The site on this ACT domain-containing protein from an Elusimicrobiota bacterium posed a mixed chemical problem. Its strands exposed aromatic and aliphatic side chains among acidic and basic ones, so a small helical binder had to cover greasy surface while accommodating charges of both signs.

Target sequence: MAKNKLVQYSVPLSNEPGALSKLTKTLAAEKINVTSFMSESLSDVAYFRFLAEESNNVKRLLEKSGYQAFETPAVDVELSNKPGELNRLAKALGEKGVNILNIYATANPGEYSGRVVLIVDQPEKAQPLLAKFSLNGGREVLTA

Starting minibinder, 66 residues: SRAERLAETAKRFLELEAQSQLNGPEFAQWFQKKLEKSMKRHPDDPEMQAALQEAYDLAEEFLKNN

Co-folded model of the target and the binder:
């Protein structure tokens, strides 16, 4: 089986009403399933950042629709839902000097674990640390 | 001032985004185009021009080294 590559997509948008709905309409038309997202404004630029299921060709599809899209390597871990596990992970990353830039996490009631996706400044340093916390093994970091 | 805050924000944004992206040079070039457009929208604001030019030059330095 081919290994999945995981990236965060970042799409700069105008700070206009309806800009996000137009983007999400495009994502829906291309059958891109956004699993997590965030919005961030910096100066005159709003960024819509997201993760997607089966994320092959997302950048190209967005560019064909007239958007700019940028990819950032992401790392993930299937983390136990026990109290304190996220804190232990964050502490291990901090002790190795890895900064967490963004986190995507979903709590699923009744499940023993959940997926945590991290954007870090040093993904190759983070990957081996995440493997120590993983219940399902980590995914490889997508590199250019 | 507003111009100084814009310049500081733009510099931090460039540093964080360009280095973390798989498409760093593409991002830097896109960012320069946005700065050029902003300069054209503020032709009579020398503080804004200087702040935007400083951010532009940082992106140019990134492109020279990558």
């Amino acid at each position: 089986m081919a290994k999945n590559k995981l990236v965060q997509y970042s799409v700069p948008l105008s700070n206009e009403p309806g800009a996000l709905s137009k983007l999400t309409k495009t994502l829906a038309a291309e059958k891109i399933n956004v699993t997590s997202f965030m919005s961030e404004s910096l100066s005159d630029v709003a960024y819509f950042r997201f993760l997607a299921e089966e994320s092959n060709n997302v950048k190209r599809l967005l560019e064909k629709s007239g958007y700019q899209a940028f990819e950032t390597p992401a790392v993930d871990v299937e983390l136990s839902n026990k109290p304190g596990e996220l804190n232990r992970l964050a502490k291990a990353l901090g002790e190795k000097g890895v900064n967490i830039l963004n986190i995507y996490a979903t709590a699923n009631p009744g499940e023993y674990s959940g997926r945590v996706v991290l954007i870090v400044d040093q993904p190759e340093k983070a990957q081996p640390l995440l493997a120590k916390f993983s219940l399902n093994g980590g995914r490889e970091v997508l590199t250019a | 001032s507003r111009a100084e805050r814009l310049a500081e924000t733009a510099k931090r944004f460039l540093e964080l985004e360009a280095q973390s992206q798989l498409n760093g040079p593409e991002f830097a070039q896109w960012f320069q185009k946005k700065l050029e457009k902003s300069m054209k929208r503020h032709p009579d604001d020398p503080e804004m021009q200087a702040a935007l030019q400083e951010a532009y030059d940082l992106a140019e330095e990134f492109l020279k080294n990558n």

Every structure and binding effect here was computed, and none of these binders was made or assayed. Each design was compared with the baseline, the best design up to that point. Swapped residues always belong to the binder.

## Position 20

Ser20 to Ile lowered predicted affinity. This helix 1 serine had only grazed target Thr72 and Pro73, and with isoleucine the binder could not be placed reliably. So faint a contact did little to explain the loss.

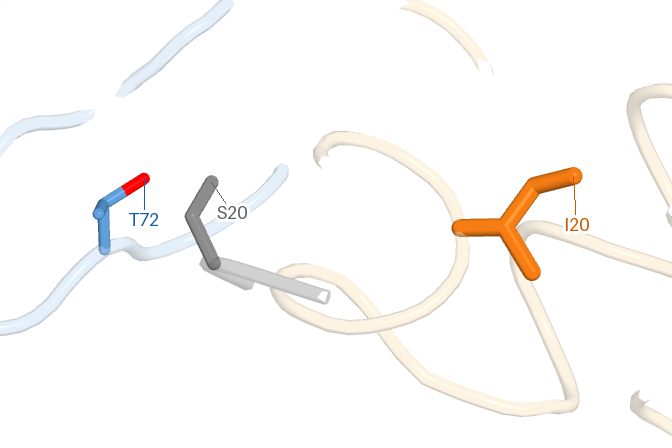
Ser20 to Ile on the baseline pose near target Thr72, with the old side chain gray, the new one orange and target residues blue. Only one of the repeated predictions is pictured each time, with dashes for its possible hydrogen bonds; the description keeps to bonds found in a majority of the models.

## Positions 13 and 26

Phe13 to Leu with Glu26 to Ile was predicted to be damaging. Phe13, in helix 1, had covered target Leu42 and Tyr47; Glu26, in helix 2, had paired with target Lys59 and touched Phe70. The new pose was uncertain, and losing either the ring or the charge could have been responsible.

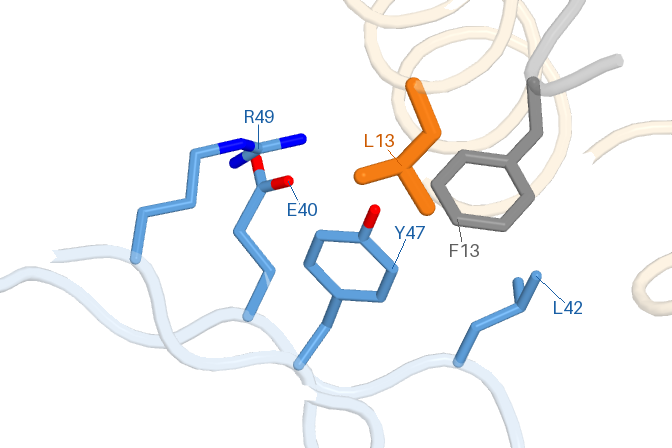
Phe13 to Leu, with target Glu40, Leu42, Tyr47 and Arg49.

## Positions 22 and 23

Predicted affinity was lower for Leu22 to Ile with Asn23 to His. In the binder's loop, Leu22 had lain against target Glu71 and Pro73, and both its backbone and Asn23 had hydrogen-bonded to the Glu71 backbone. No dependable pose emerged, perhaps because branching at 22 or a ring at 23 disturbed that close approach.

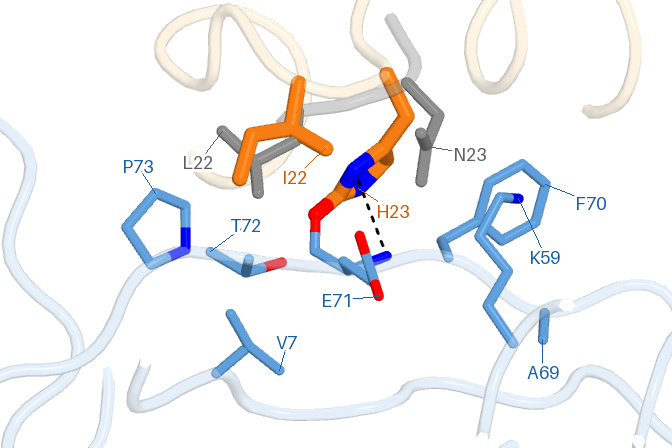
Leu22 to Ile and Asn23 to His, near target Lys59, Glu71 and Pro73.

## Positions 22 and 23 again

Leu22 to Ile with Asn23 to Phe also reduced predicted affinity, leaving the binding mode unresolved. Phenylalanine could not supply asparagine's side-chain hydrogen bonding, although the isoleucine shared with the previous design was equally suspect.

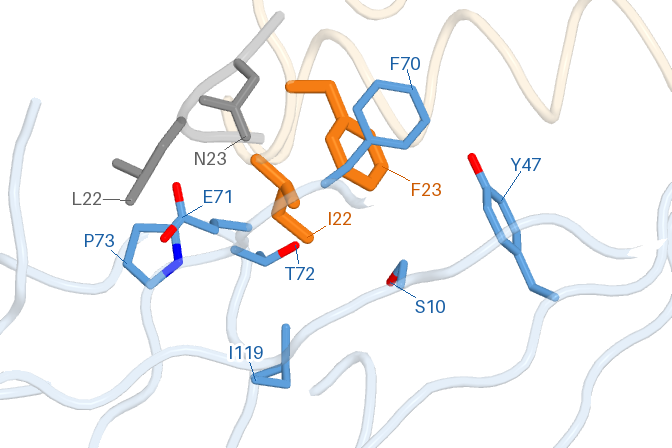
Leu22 to Ile and Asn23 to Phe on the baseline pose, near target Phe70, Glu71 and Pro73.

## Position 9

Thr9 to Arg was predicted to be tolerated, with no clear change. Helix 1 lost the threonine's contact with target Leu42 and the arginine found no lasting partner, while binder Asn23 gained a hydrogen bond to target Glu71. Position 9 appeared peripheral, and the baseline stayed.

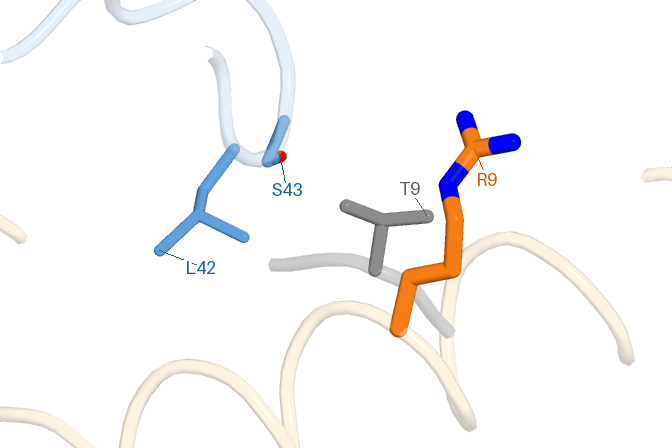
Thr9 to Arg, beside target Leu42 and Ser43.

## Position 21

With Gln21 to Thr, predicted affinity was much higher. The loop glutamine had touched target Phe70 and hydrogen-bonded to Thr72 and the Glu71 backbone; threonine kept only the backbone bond. Fewer contacts could not explain the gain, but a short, branched side chain may have cost less to hold still. This became the baseline.

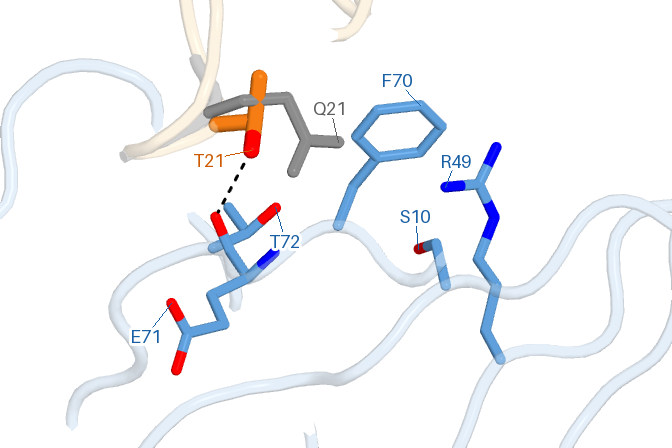
Gln21 to Thr, with target Phe70, Glu71 and Thr72.

## Back to positions 22 and 23

Leu22 to Tyr with Asn23 to His was predicted to be severely damaging. The loop's former hold on target Glu71 and Pro73 gave way to an uncertain placement. Two rings may have crowded it, but neither swap was tried alone.

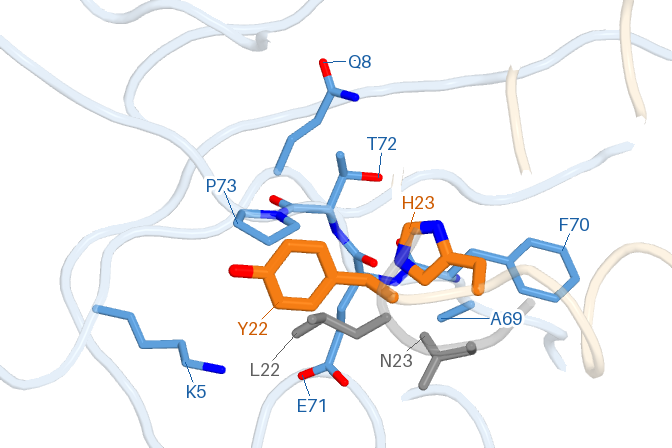
Leu22 to Tyr and Asn23 to His on the baseline pose, near target Glu71 and Pro73.

## Position 17

Glu17 to Phe sharply lowered predicted affinity. The glutamate had formed a salt bridge from helix 1 to target Arg49, and the swap left no trustworthy pose. That arginine seemingly needed a countercharge, which an aromatic ring could not provide.

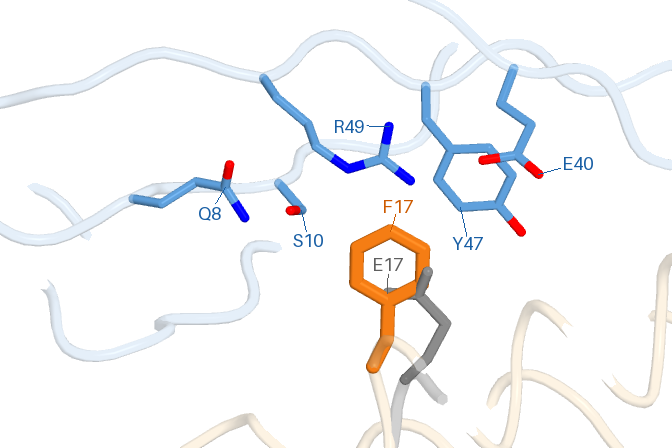
Glu17 to Phe, facing target Glu40, Tyr47 and Arg49.

## Positions 21 and 22

Predicted affinity hardly moved for Thr21 to Val with Leu22 to Arg. Valine traded the hydrogen bond to target Glu71 for packing on Phe70. Arginine preserved leucine's backbone bond and packing, adding salt bridges to target Glu54 and Glu71, while binder Asn23 lost its hydrogen bond. Gains and losses may have cancelled, and neither swap was kept.

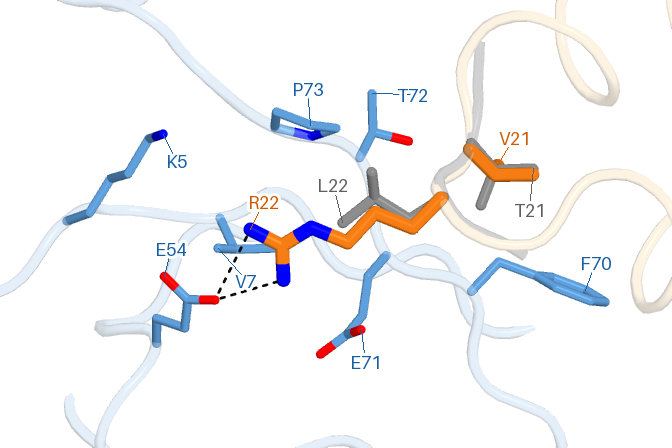
Thr21 to Val and Leu22 to Arg, with target Glu54, Phe70, Glu71 and Pro73.

## Positions 22 and 26

Leu22 to Val with Glu26 to Asp gave far lower predicted affinity and no reliable pose. Glu26 had reached target Lys59, Gln68 and Phe70, despite the nearby negative charge of Glu63. Aspartate may have been too short, or valine may have fitted poorly against target Glu71 and Pro73.

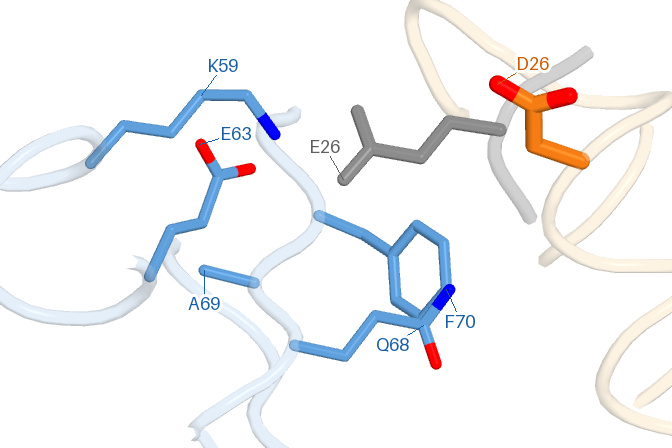
Glu26 to Asp, with target Lys59, Glu63, Gln68 and Phe70.

## Positions 13 and 23

Phe13 to Gln with Asn23 to Leu was predicted to be very damaging. The pair removed a ring from target Leu42 and Tyr47 and a hydrogen-bonding amide from beside target Glu71. The pose became doubtful, and either chemical mismatch could have caused it.

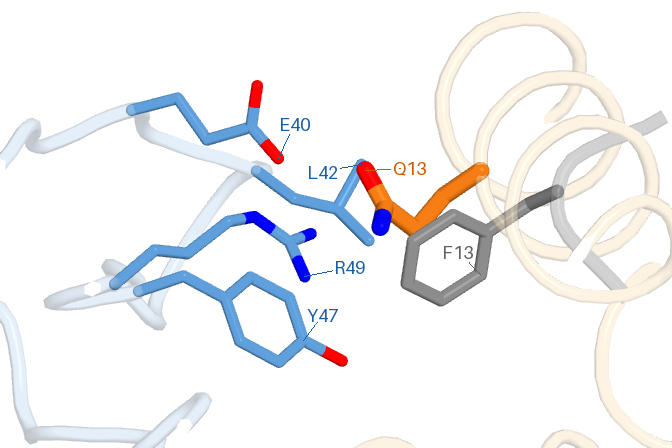
Phe13 to Gln, near target Leu42 and Tyr47.

## Position 27

For Phe27 to Tyr, predicted affinity was essentially unchanged. The helix 2 ring still rested on target Phe70, and its new hydroxyl bonded to target Tyr47. That bond may only have repaid the cost of shedding water, and the baseline kept phenylalanine.

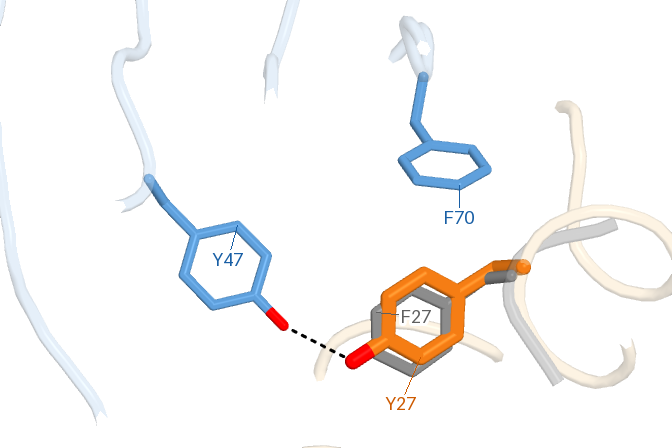
Phe27 to Tyr, with target Tyr47 and Phe70.

## Position 16

Leu16 to Met was predicted to be tolerated, without clear benefit. Leucine had just brushed target Leu101 from helix 1, and methionine made no persistent contact. Little was apparently at stake in this hydrophobic exchange, which was not kept.

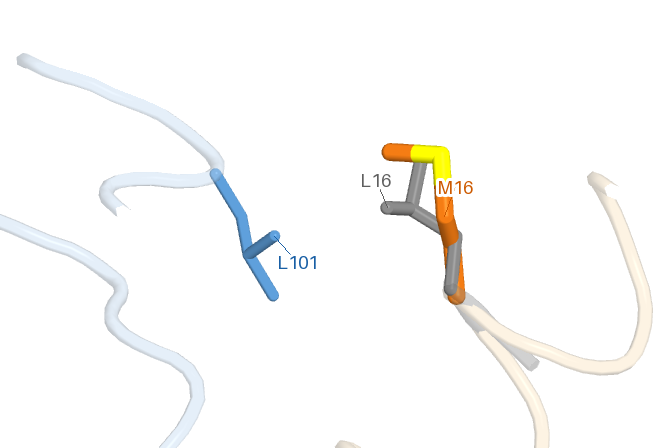
Leu16 to Met, near target Leu101.

## Positions 17 and 34

Predicted affinity dropped steeply for Glu17 to Gln with Lys34 to Ala, and the complex could not be modelled with confidence. Lys34, in helix 2, had scarcely reached target Val45, whereas Glu17 had paired with target Arg49. The lost negative charge was the likelier cause, as with phenylalanine at 17, though this design did not isolate it.

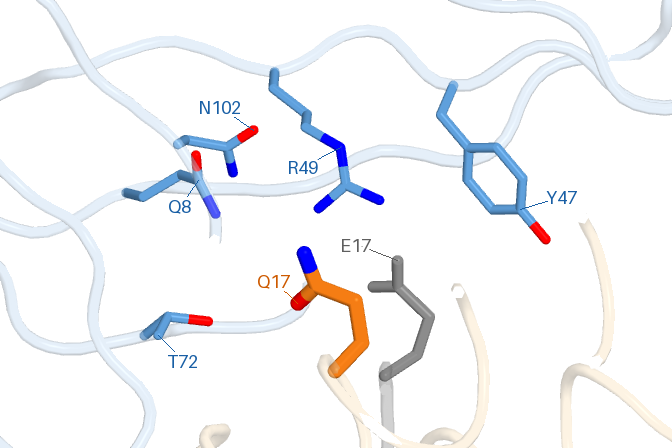
Glu17 to Gln, with target Tyr47 and Arg49.

## Position 34

Lys34 to His was predicted to be advantageous. Histidine settled against target Val45, which lysine had only skimmed, and binder Phe13 gained contacts with target Ser43 and Val45. A compact ring plausibly suited this nonpolar spot better than a flexible, charged chain. The swap entered the baseline.

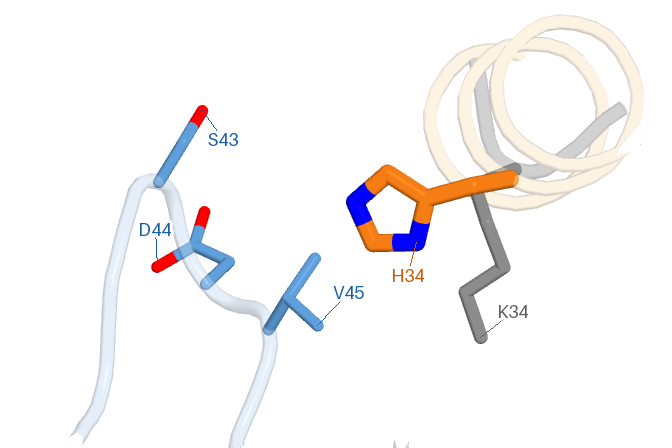
Lys34 to His, with target Ser43, Asp44 and Val45.

## Positions 16 and 30

Leu16 to Arg with Trp30 to Tyr raised predicted affinity. Where leucine had lacked a steady partner, arginine paired with target Glu40 and packed against Leu101, although it approached the positive Arg49. In helix 2, Tyr30 retained tryptophan's contacts with target Pro12, Gln68 and Phe70 but exchanged Val45 for Tyr47. Binder Phe13 lost its recently gained contacts. Either the salt bridge or the smaller ring could have helped, and both swaps were carried forward.

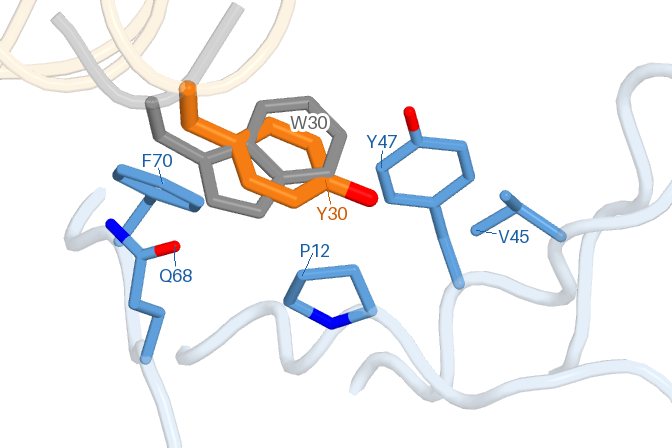
Trp30 to Tyr, among target Pro12, Val45, Tyr47, Gln68 and Phe70.

## Positions 13 and 41

Phe13 to Ile with Arg41 to Asn produced much lower predicted affinity. Isoleucine still touched target Leu42 and Tyr47, now also Glu40, and other binder residues gained packing. In helix 2, however, Asn41 only skirted target Asp44, arginine's former salt-bridge partner. The extra contacts evidently did not make up for losing the ring, the charge or both.

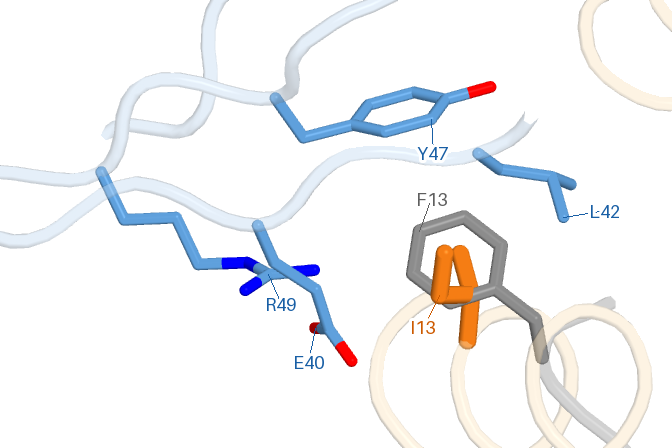
Phe13 to Ile, with target Glu40, Leu42, Tyr47 and Arg49.

## Positions 37 and 55

Predicted affinity was higher for Lys37 to Arg with Ala55 to Val. Neither position, in helices 2 and 3 respectively, held a steady target contact before or after. Binder Thr21 gained packing on target Phe70, while it and Asn23 lost their hydrogen bonds to the target Glu71 backbone. These shifts did not clearly explain the gain, which may have arisen within the binder's fold. Both swaps joined the baseline.

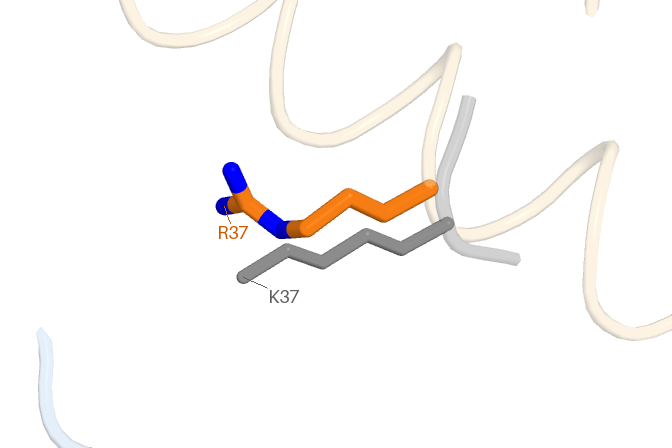
Lys37 to Arg, with no target residue close enough to draw.

## Position 41

Arg41 to Lys left predicted affinity about level. Lysine maintained the salt bridge to target Asp44, suggesting that either positive side chain could serve. The baseline retained arginine.

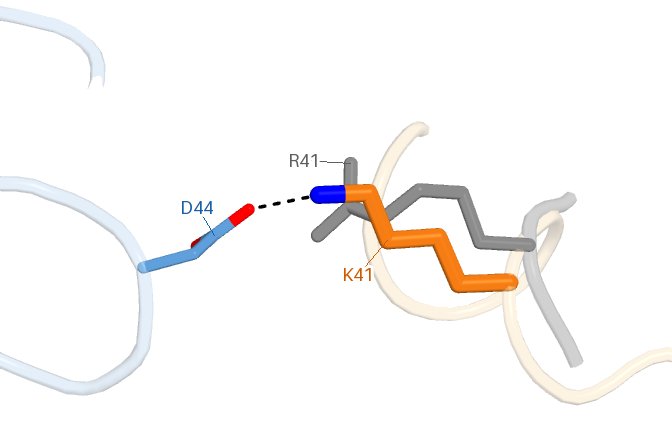
Arg41 to Lys, opposite target Asp44.

## What the target wants

The best design carried Leu16 to Arg, Gln21 to Thr, Trp30 to Tyr, Lys34 to His, Lys37 to Arg and Ala55 to Val. Its predicted affinity was far higher than at the start, and its interface was modelled with confidence.

Final sequence: SRAERLAETAKRFLEREAQSTLNGPEFAQYFQKHLERSMKRHPDDPEMQAALQEVYDLAEEFLKNN

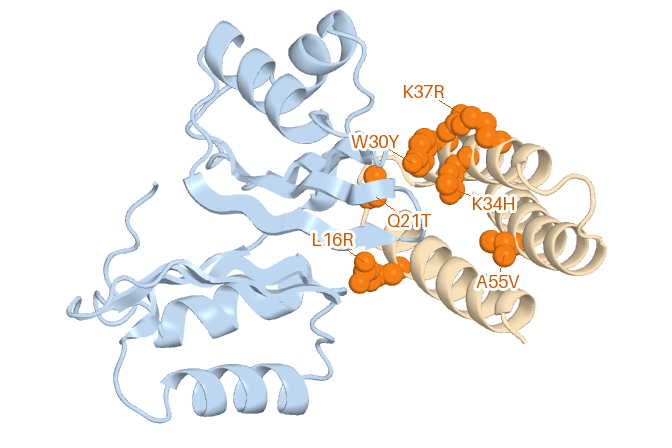
The final complex, with the target pale blue, the binder pale orange and side chains that differ from the start as orange spheres.

The predictions favored aromatic cover for the target's hydrophobic strands: binder Phe13 on Leu42 and Tyr47, and binder Phe27 and Tyr30 on Phe70. Around these lay complementary charges, with binder Glu17, Glu26, Arg16 and Arg41 pairing with target Arg49, Lys59, Glu40 and Asp44, respectively. In the binder's loop, they favored a short, branched residue at 21 and a residue at 22, such as leucine, that preserved the backbone bond to target Glu71. Histidine was preferred to lysine at 34, although its contact did not persist in the final model.

The predictions argued against removing the negative charge at 17 or placing isoleucine at 20. They also disfavored replacing Phe13, Asn23 or Glu26, neutralizing position 41, and putting isoleucine, valine or tyrosine at 22, though that evidence came entirely from paired swaps.